The target is a GspH/FimT family pseudopilin from Pseudomonas lactucae, and the sequence shown may be one domain of it.

Target: MAHRLIAFGLAVDNRSVLDLIGNGLQLLRKDANQVAQRLQIAQAEARADGRPITWQANNKGFHFSRRSESGHGWDHFVNDPQLRPRAWETPSMSVRVTPRQRVVVNAEWFASPLQLRLSDGQHQLTVQLTATGQVRVANEP

Starting design, a 76-residue minibinder: MPMTREEFAAFLEALKDAPPSARFRLFLEKLREEAGREEPLSEDEEAAIFLGYMDLEDEDDLEDFFERTAERLAAQ

The predicted pose of the binder on its target:
Amino acid sequence: MAHRLIAFGLAVDNRSVLDLIGNGLQLLRKDANQVAQRLQIAQAEARADGRPITWQANNKGFHFSRRSESGHGWDHFVNDPQLRPRAWETPSMSVRVTPRQRVVVNAEWFASPLQLRLSDGQHQLTVQLTATGQVRVANEP
Amino acid sequence: MPMTREEFAAFLEALKDAPPSARFRLFLEKLREEAGREEPLSEDEEAAIFLGYMDLEDEDDLEDFFERTAERLAAQ
């Protein structure tokens, strides 16, 4: 009886709070995972054709671009279901790139280690681009 | 019948009240209505619209973008 009361009280009362907290962090984590997944796809594309791909973001969303094969203009991947421009699902998203620089994905250049800090004002997640070209999501500030 | 300037101004106020992440969805729904589209826009259409939308900061540019995009969507 005593263990059920403690578990029941925590489970019942905290489920609504955990769902609310989890939903906010869940949206931020979903966006972070999308960034990580799409960066990995972009790296594979850049490796396959030897042409660099740039990642850009603001408070509205992110997109990829690269110089067109003709050398005139830019491909923004609008018709690519994996690399198309995407709005954030996180309310009030803030994005910071550390160190401050362009995020360029390529197969023929050494990738600089980068951290993409994503925040909704309450939670923070980091998308880490390692020196070995791996992309992972971490809870670190 | 095209949206009046007063109606668009009211829509802009509604956008400003929404969280930034919700603003694009509201913008898309209004575009679909203005263009007379009964079905949801395709993912390709949304992506192209978003690319143009995400860099807009000026209300006049936003209105111009809305009008041109609604005309293009209506014309198919």
């Amino acid at each position: 009886m005593a263990h059920r009361l403690i578990a029941f009280g925590l489970a019942v009362d905290n489920r609504s709070v955990l769902d609310l907290i989890g939903n906010g962090l869940q949206l931020l984590r979903k966006d972070a995972n999308q960034v990580a997944q799409r960066l990995q796809i972009a790296q594979a594309e850049a490796r396959a054709d030897g042409r660099p791909i740039t990642w850009q973001a603001n408070n509205k969303g992110f997109h990829f671009s690269r110089r067109s094969e003709s050398g005139h203009g830019w491909d923004h991947f609008v018709n690519d279901p994996q690399l198309r421009p995407r709005a954030w699902e996180t309310p009030s998203m803030s994005v910071r790139v550390t160190p401050r620089q362009r995020v360029v994905v390529n197969a023929e250049w050494f990738a600089s280690p980068l951290q993409l800090r994503l925040s909704d004002g309450q939670h923070q997640l980091t998308v880490q681009l390692t020196a070995t070209g791996q992309v992972r999501v971490a809870n670190e500030p | 019948m095209p949206m009046t300037r007063e109606e668009f101004a009211a829509f802009l106020e509604a956008l400003k009240d929404a969280p930034p992440s919700a603003r694009f969805r509201l913008f898309l729904e209004k575009l679909r209505e203005e263009a007379g589209r009964e079905e949801p826009l395709s993912e390709d259409e949304e992506a192209a619209i978003f690319l143009g939308y995400m860099d807009l900061e000026d209300e006049d540019d936003l209105e111009d973008f809305f009008e041109r995009t609604a005309e293009r969507l209506a014309a198919q």

The site consists mainly of strands and loops, including target N58 to H63 and parts of the stretch from H76 to P91. The binder initially meets it chiefly through helix 3. All structures and binding effects here are computed rather than measured. Each mutation is made on the template, meaning the best design so far, and compared with it.

## Trial 1: M54→I

Binder M54, in helix 3, rests against target K60, G61 and H63, with backbone hydrogen bonds to N58 and K60. Is the M54→I variant a weaker or stronger partner for the target?

Prediction: Weaker, it appears. No reliable binding pose emerges. Isoleucine branches close to the backbone and may fit poorly where flexible methionine lies.

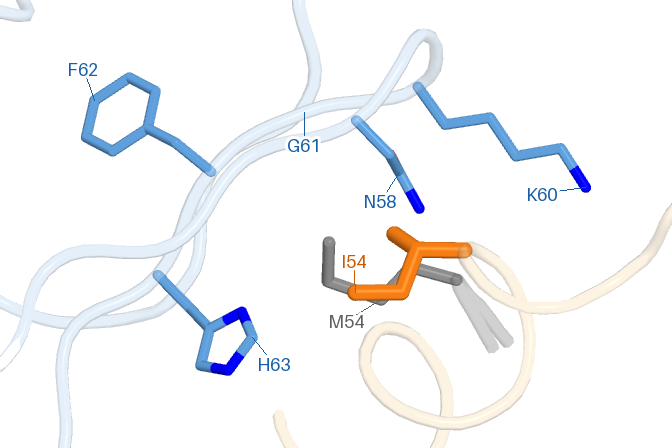
M54→I beside target N58, K60, G61, F62 and H63, with the old side chain gray, the new one orange and target residues blue. Throughout, dashed lines are the polar contacts of just the one model drawn; the text follows the consensus of the predictions, so the two can differ.

## Trial 2: S21→A

Binder S21, in helix 2, only grazes target W88 to P91. Which tag fits S21→A: better, worse or tie?

Prediction: Tie, so the template keeps serine. Alanine brushes target E89 and P91, and the hydroxyl probably contributes little in this pose.

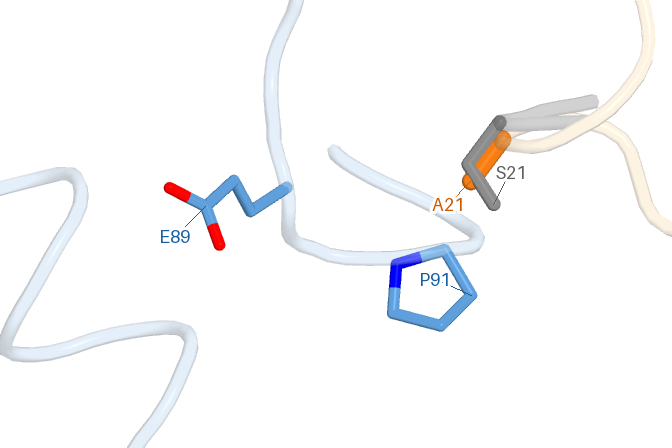
S21→A near target E89 and P91, with the old binder laid onto the new pose.

## Trial 3: F50→L

Binder F50, in helix 3, lies against target K60, G61, P85, R86 and A87. Does F50→L tend to improve or spoil binding?

Prediction: It tends to spoil it. The binder's placement becomes uncertain. Leucine is hydrophobic too, but probably cannot cover the surface that a flat ring does.

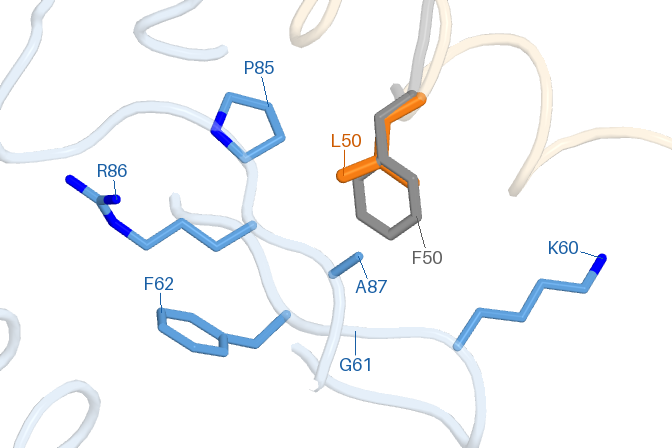
F50→L overlaid on the template's pose, with target K60 to F62 and P85 to A87.

## Trial 4: M54→F

Binder M54 lays an unbranched chain along target K60, G61 and H63. Does binding survive M54→F intact?

Prediction: No, it weakens greatly. No convincing complex forms, perhaps because a rigid ring cannot follow methionine's path across the strand.

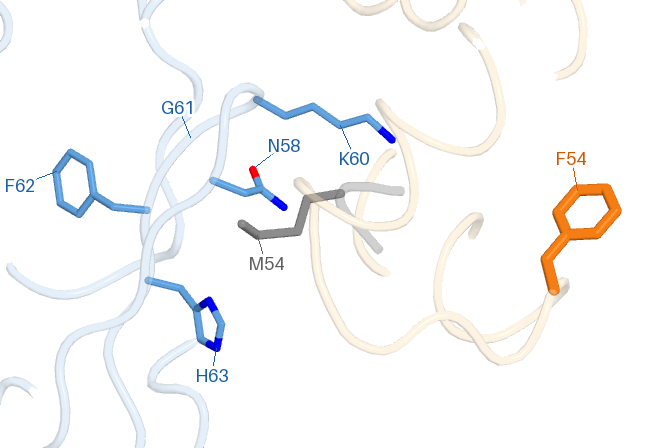
M54→F overlaid on the template's pose, with target N58 and K60 to H63.

## Trial 5: L51→F

Binder L51, in helix 3, nestles against target H63, H76 and P85. If we introduce L51→F, should we expect the binder to improve?

Prediction: No, expect a steep decline. The variant has no dependable pose. The space among these three target rings may be too tight for phenylalanine.

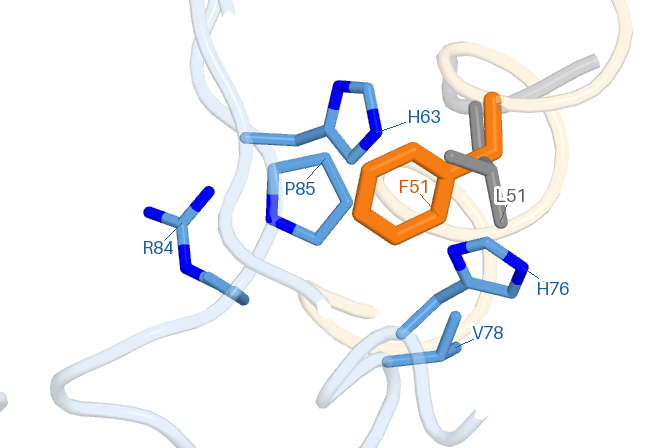
L51→F overlaid on the template's pose, with target H63, H76, V78, R84 and P85.

## Trial 6: F50→Y

The ring of binder F50 spans target K60, G61 and P85 to A87. Is F50→Y an improvement or a regression over the template?

Prediction: A large regression. The binding arrangement is no longer clear. Tyrosine adds only a hydroxyl, which may crowd the site or be buried without a hydrogen-bond partner.

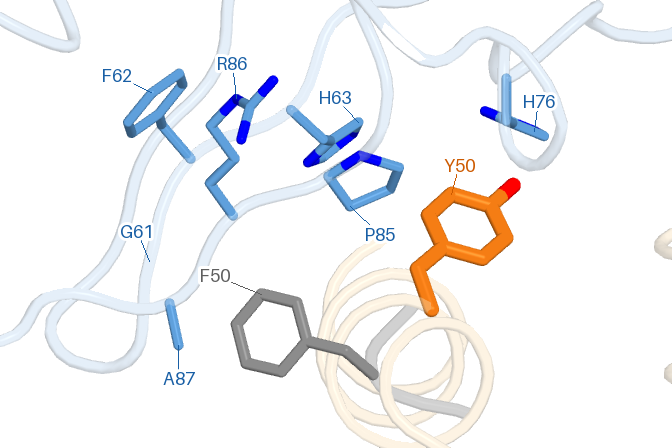
F50→Y with target G61 to H63, H76 and P85 to A87.

## Trial 7: A48→F

Binder A48, in helix 3, just reaches target V78. Is the A48→F variant a weaker or stronger partner?

Prediction: Weaker, it appears. The binder cannot be placed with confidence. Although valine offers a hydrophobic neighbor, a large ring may keep the helix from seating.

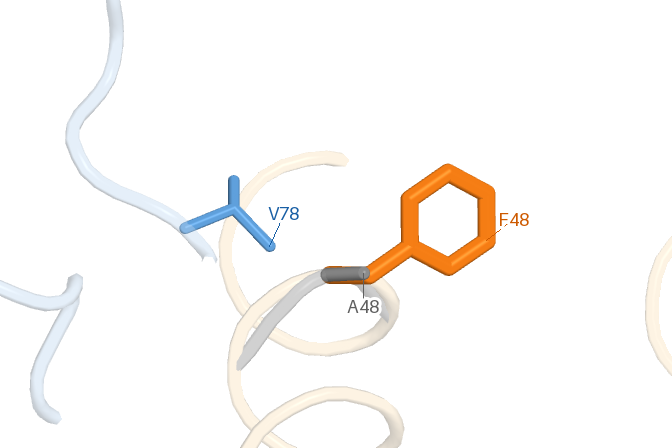
A48→F overlaid on the template's pose, with target V78.

## Trial 8: L51→D

Binder L51 presents a nonpolar surface to target H63, H76 and P85. Which tag fits L51→D: better, worse or tie?

Prediction: Worse, by a wide margin. No trustworthy pose remains. Aspartate probably loses leucine's packing while bringing a charge that is costly to bury.

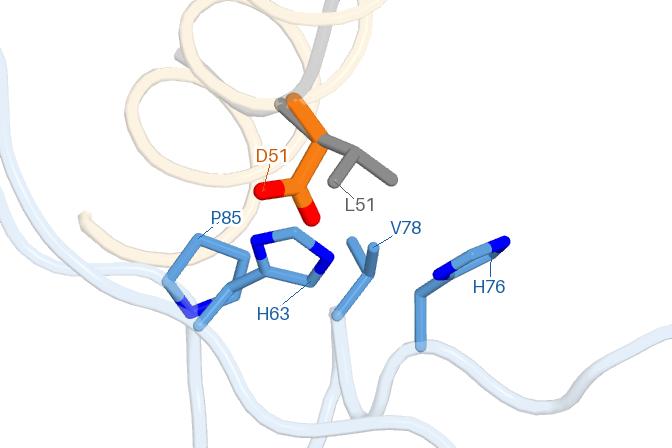
L51→D overlaid on the template's pose, with target H63, H76, V78 and P85.

## Trial 9: S21→T

Binder S21 skims the target loop from W88 to P91. Does S21→T tend to improve or spoil binding?

Prediction: It tends to improve it, and the variant becomes the template. T21 settles against target P91, while binder A47 gains contact with target V78 and binder M54 with target F62. Threonine's extra methyl group may supply reach that serine and alanine lack in this pose.

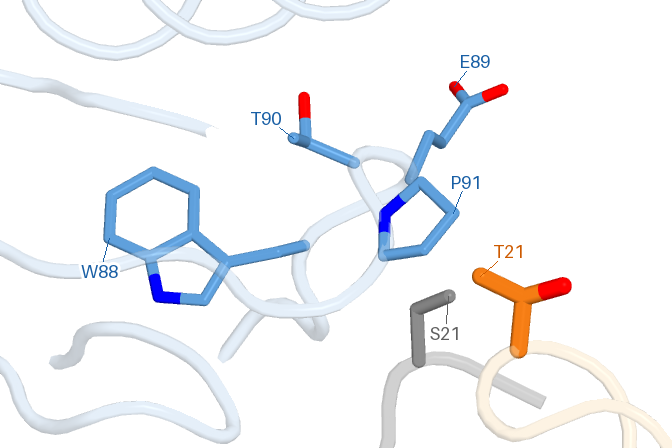
S21→T with target W88, E89, T90 and P91.

## Trial 10: M54→I

Binder M54 now touches target K60, G61 and F62, with a backbone hydrogen bond to N58. Does binding survive M54→I intact on this template?

Prediction: No, it weakens sharply. The pose is again unresolved, suggesting that early branching remains a poor fit.

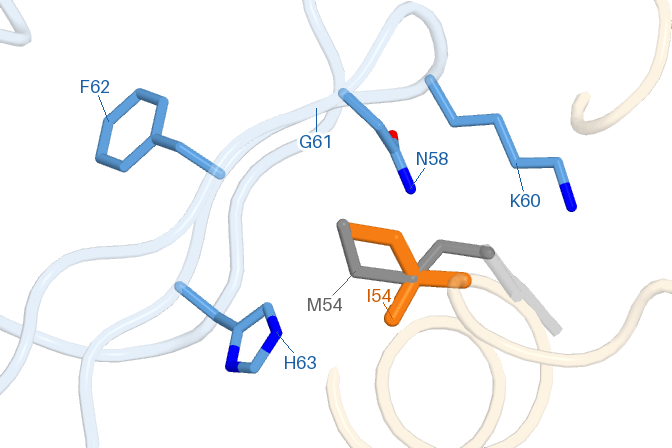
M54→I with target N58 and K60 to H63.

## Trial 11: R23→Q

Binder R23, in helix 2, has no lasting contact with the target. If we introduce R23→Q, should we expect improvement?

Prediction: Yes, a large improvement is expected, and Q23 joins the template. Glutamine makes no steady contact either, but the pose shifts. Binder P20 meets target K60 and W88, and binder T21 moves from target P91 to A87. Removing the positive charge may let helix 2 settle differently, though the contacts do not show how.

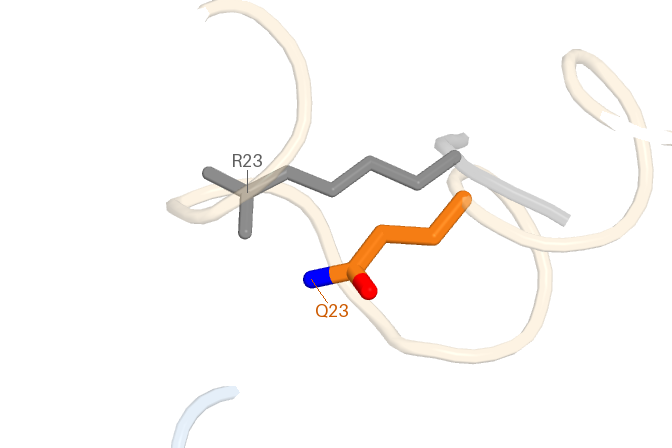
R23→Q, with no target residue close enough to be drawn.

## Trial 12: E57→M

Binder E57, in a loop, lightly touches target K60. Is E57→M an improvement or a regression in binding?

Prediction: A severe regression. The binder shifts, M57 grazes target Q134, and binder D55 loses its hydrogen bond to target N58. Glutamate's attraction to the lysine may help orient the binder despite their slight contact.

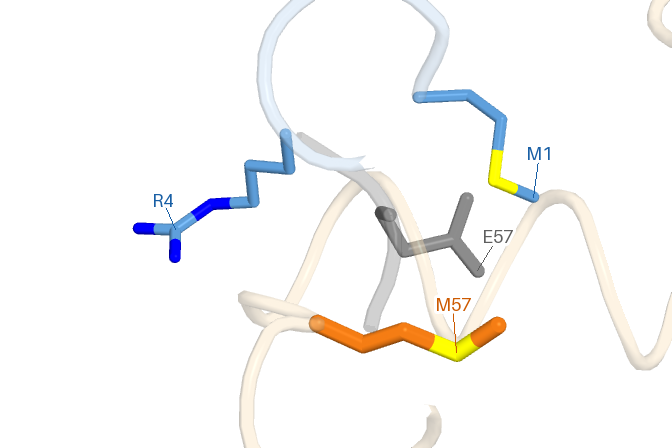
E57→M with target M1 and R4, the old binder laid onto the new pose.

## Trial 13: D44→G

Binder D44, in helix 3, leans on target N79. Is the D44→G variant a weaker or stronger partner?

Prediction: Weaker, it appears. Glycine scarcely reaches target V78 and N79, and the hydrogen bond from binder D55 to target N58 disappears. Losing the side chain probably costs packing and may loosen the helix.

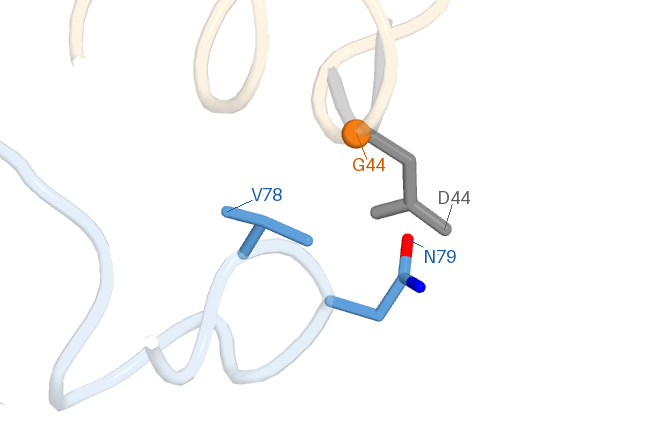
D44→G with target V78 and N79.

## Trial 14: T21→A

Binder T21 now sits against target A87 and E89, and its backbone hydrogen-bonds to that of target W88. Which tag fits T21→A: better, worse or tie?

Prediction: Better, and A21 is carried forward. Alanine keeps those contacts, the pose shifts, and binder E43 gains a salt bridge to target R84. Alanine offers no gain in trial 2, so its small size may help only once the two backbones lie close together.

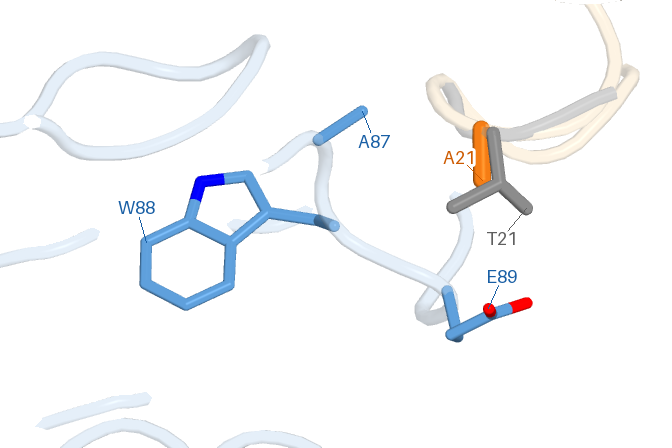
T21→A with target A87, W88 and E89, the old binder laid onto the new pose.

## Trial 15: D44→H

Binder D44 still contacts target N79. Does D44→H tend to improve or spoil binding?

Prediction: It tends to spoil it. Histidine presses against target V78 and N79 and hydrogen-bonds to N79, while binder F50 and M54 gain contact with target K60. However, binder E43 loses its salt bridge to target R84, which may outweigh these additions.

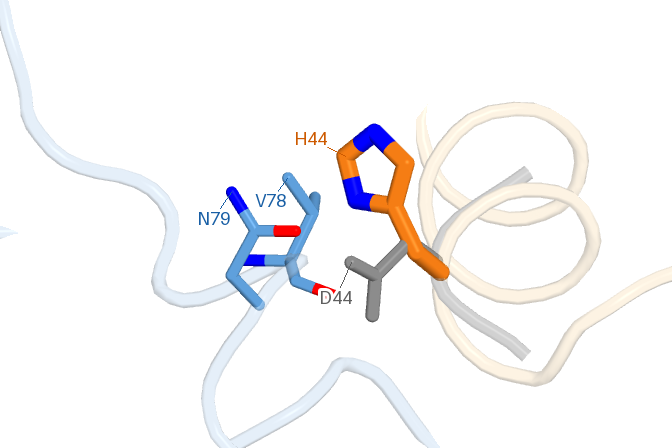
D44→H with target V78 and N79.

## Trial 16: D55→E

Binder D55, in helix 3, hydrogen-bonds to target N58. Does binding survive D55→E intact?

Prediction: Yes, essentially intact, and the template keeps aspartate. The longer glutamate only brushes target N58 and H63, while binder M54 gains contact with target K60. Either the hydrogen bond matters little or the new packing may offset its loss.

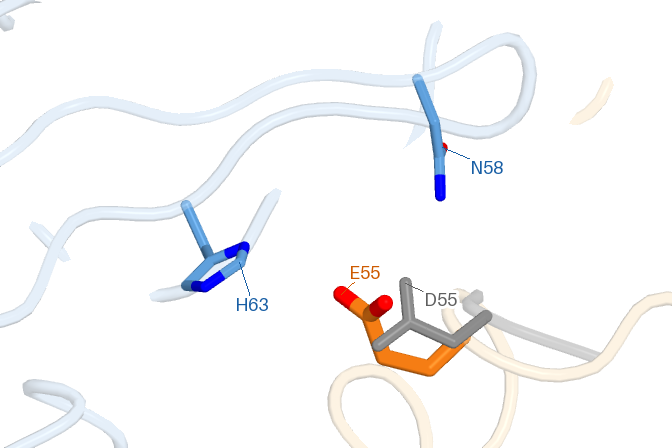
D55→E with target N58 and H63.

## The final design

The best design comes from trial 14 and carries S21→A/R23→Q relative to the start. It is predicted to bind far better than the starting design, with a confidently modelled interface.

Final sequence: MPMTREEFAAFLEALKDAPPAAQFRLFLEKLREEAGREEPLSEDEEAAIFLGYMDLEDEDDLEDFFERTAERLAAQ

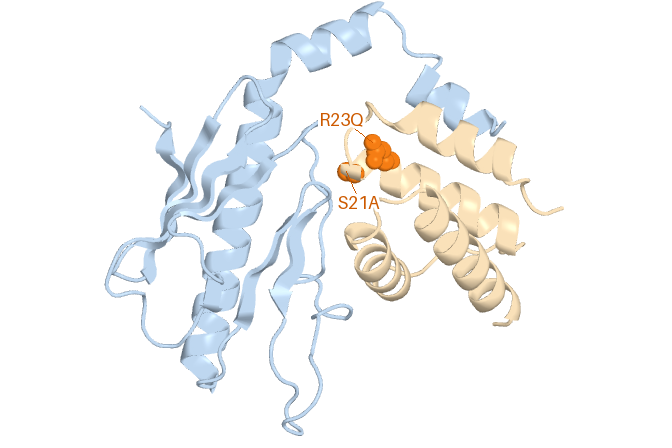
The whole final complex, with the target pale blue, the binder pale orange and the side chains changed by S21→A/R23→Q as orange spheres.

## What this target wants

The predictions favor a closely fitted hydrophobic face on binder helix 3. This means phenylalanine at 50 against target G61 and P85 to A87, leucine at 51 against target H63, H76 and P85, and flexible methionine at 54 along target G61 to H63. Every replacement tried at these positions fares worse, even the conservative ones.

Around that face, they favor keeping acidic binder residues: E43 for target R84 (a pairing not tested directly), D44 beside target N79, and E57 near target K60. Binder position 55 accepts either acid. On helix 2, they prefer glutamine to arginine at 23 and, in that setting, alanine to threonine at 21, where the backbone pairs with target W88.

The predictions argue against isoleucine or a phenyl ring at binder position 54, a smaller side chain or an added hydroxyl at 50, extra bulk or negative charge at 51, a large ring at 48, glycine or histidine at 44, and methionine at 57.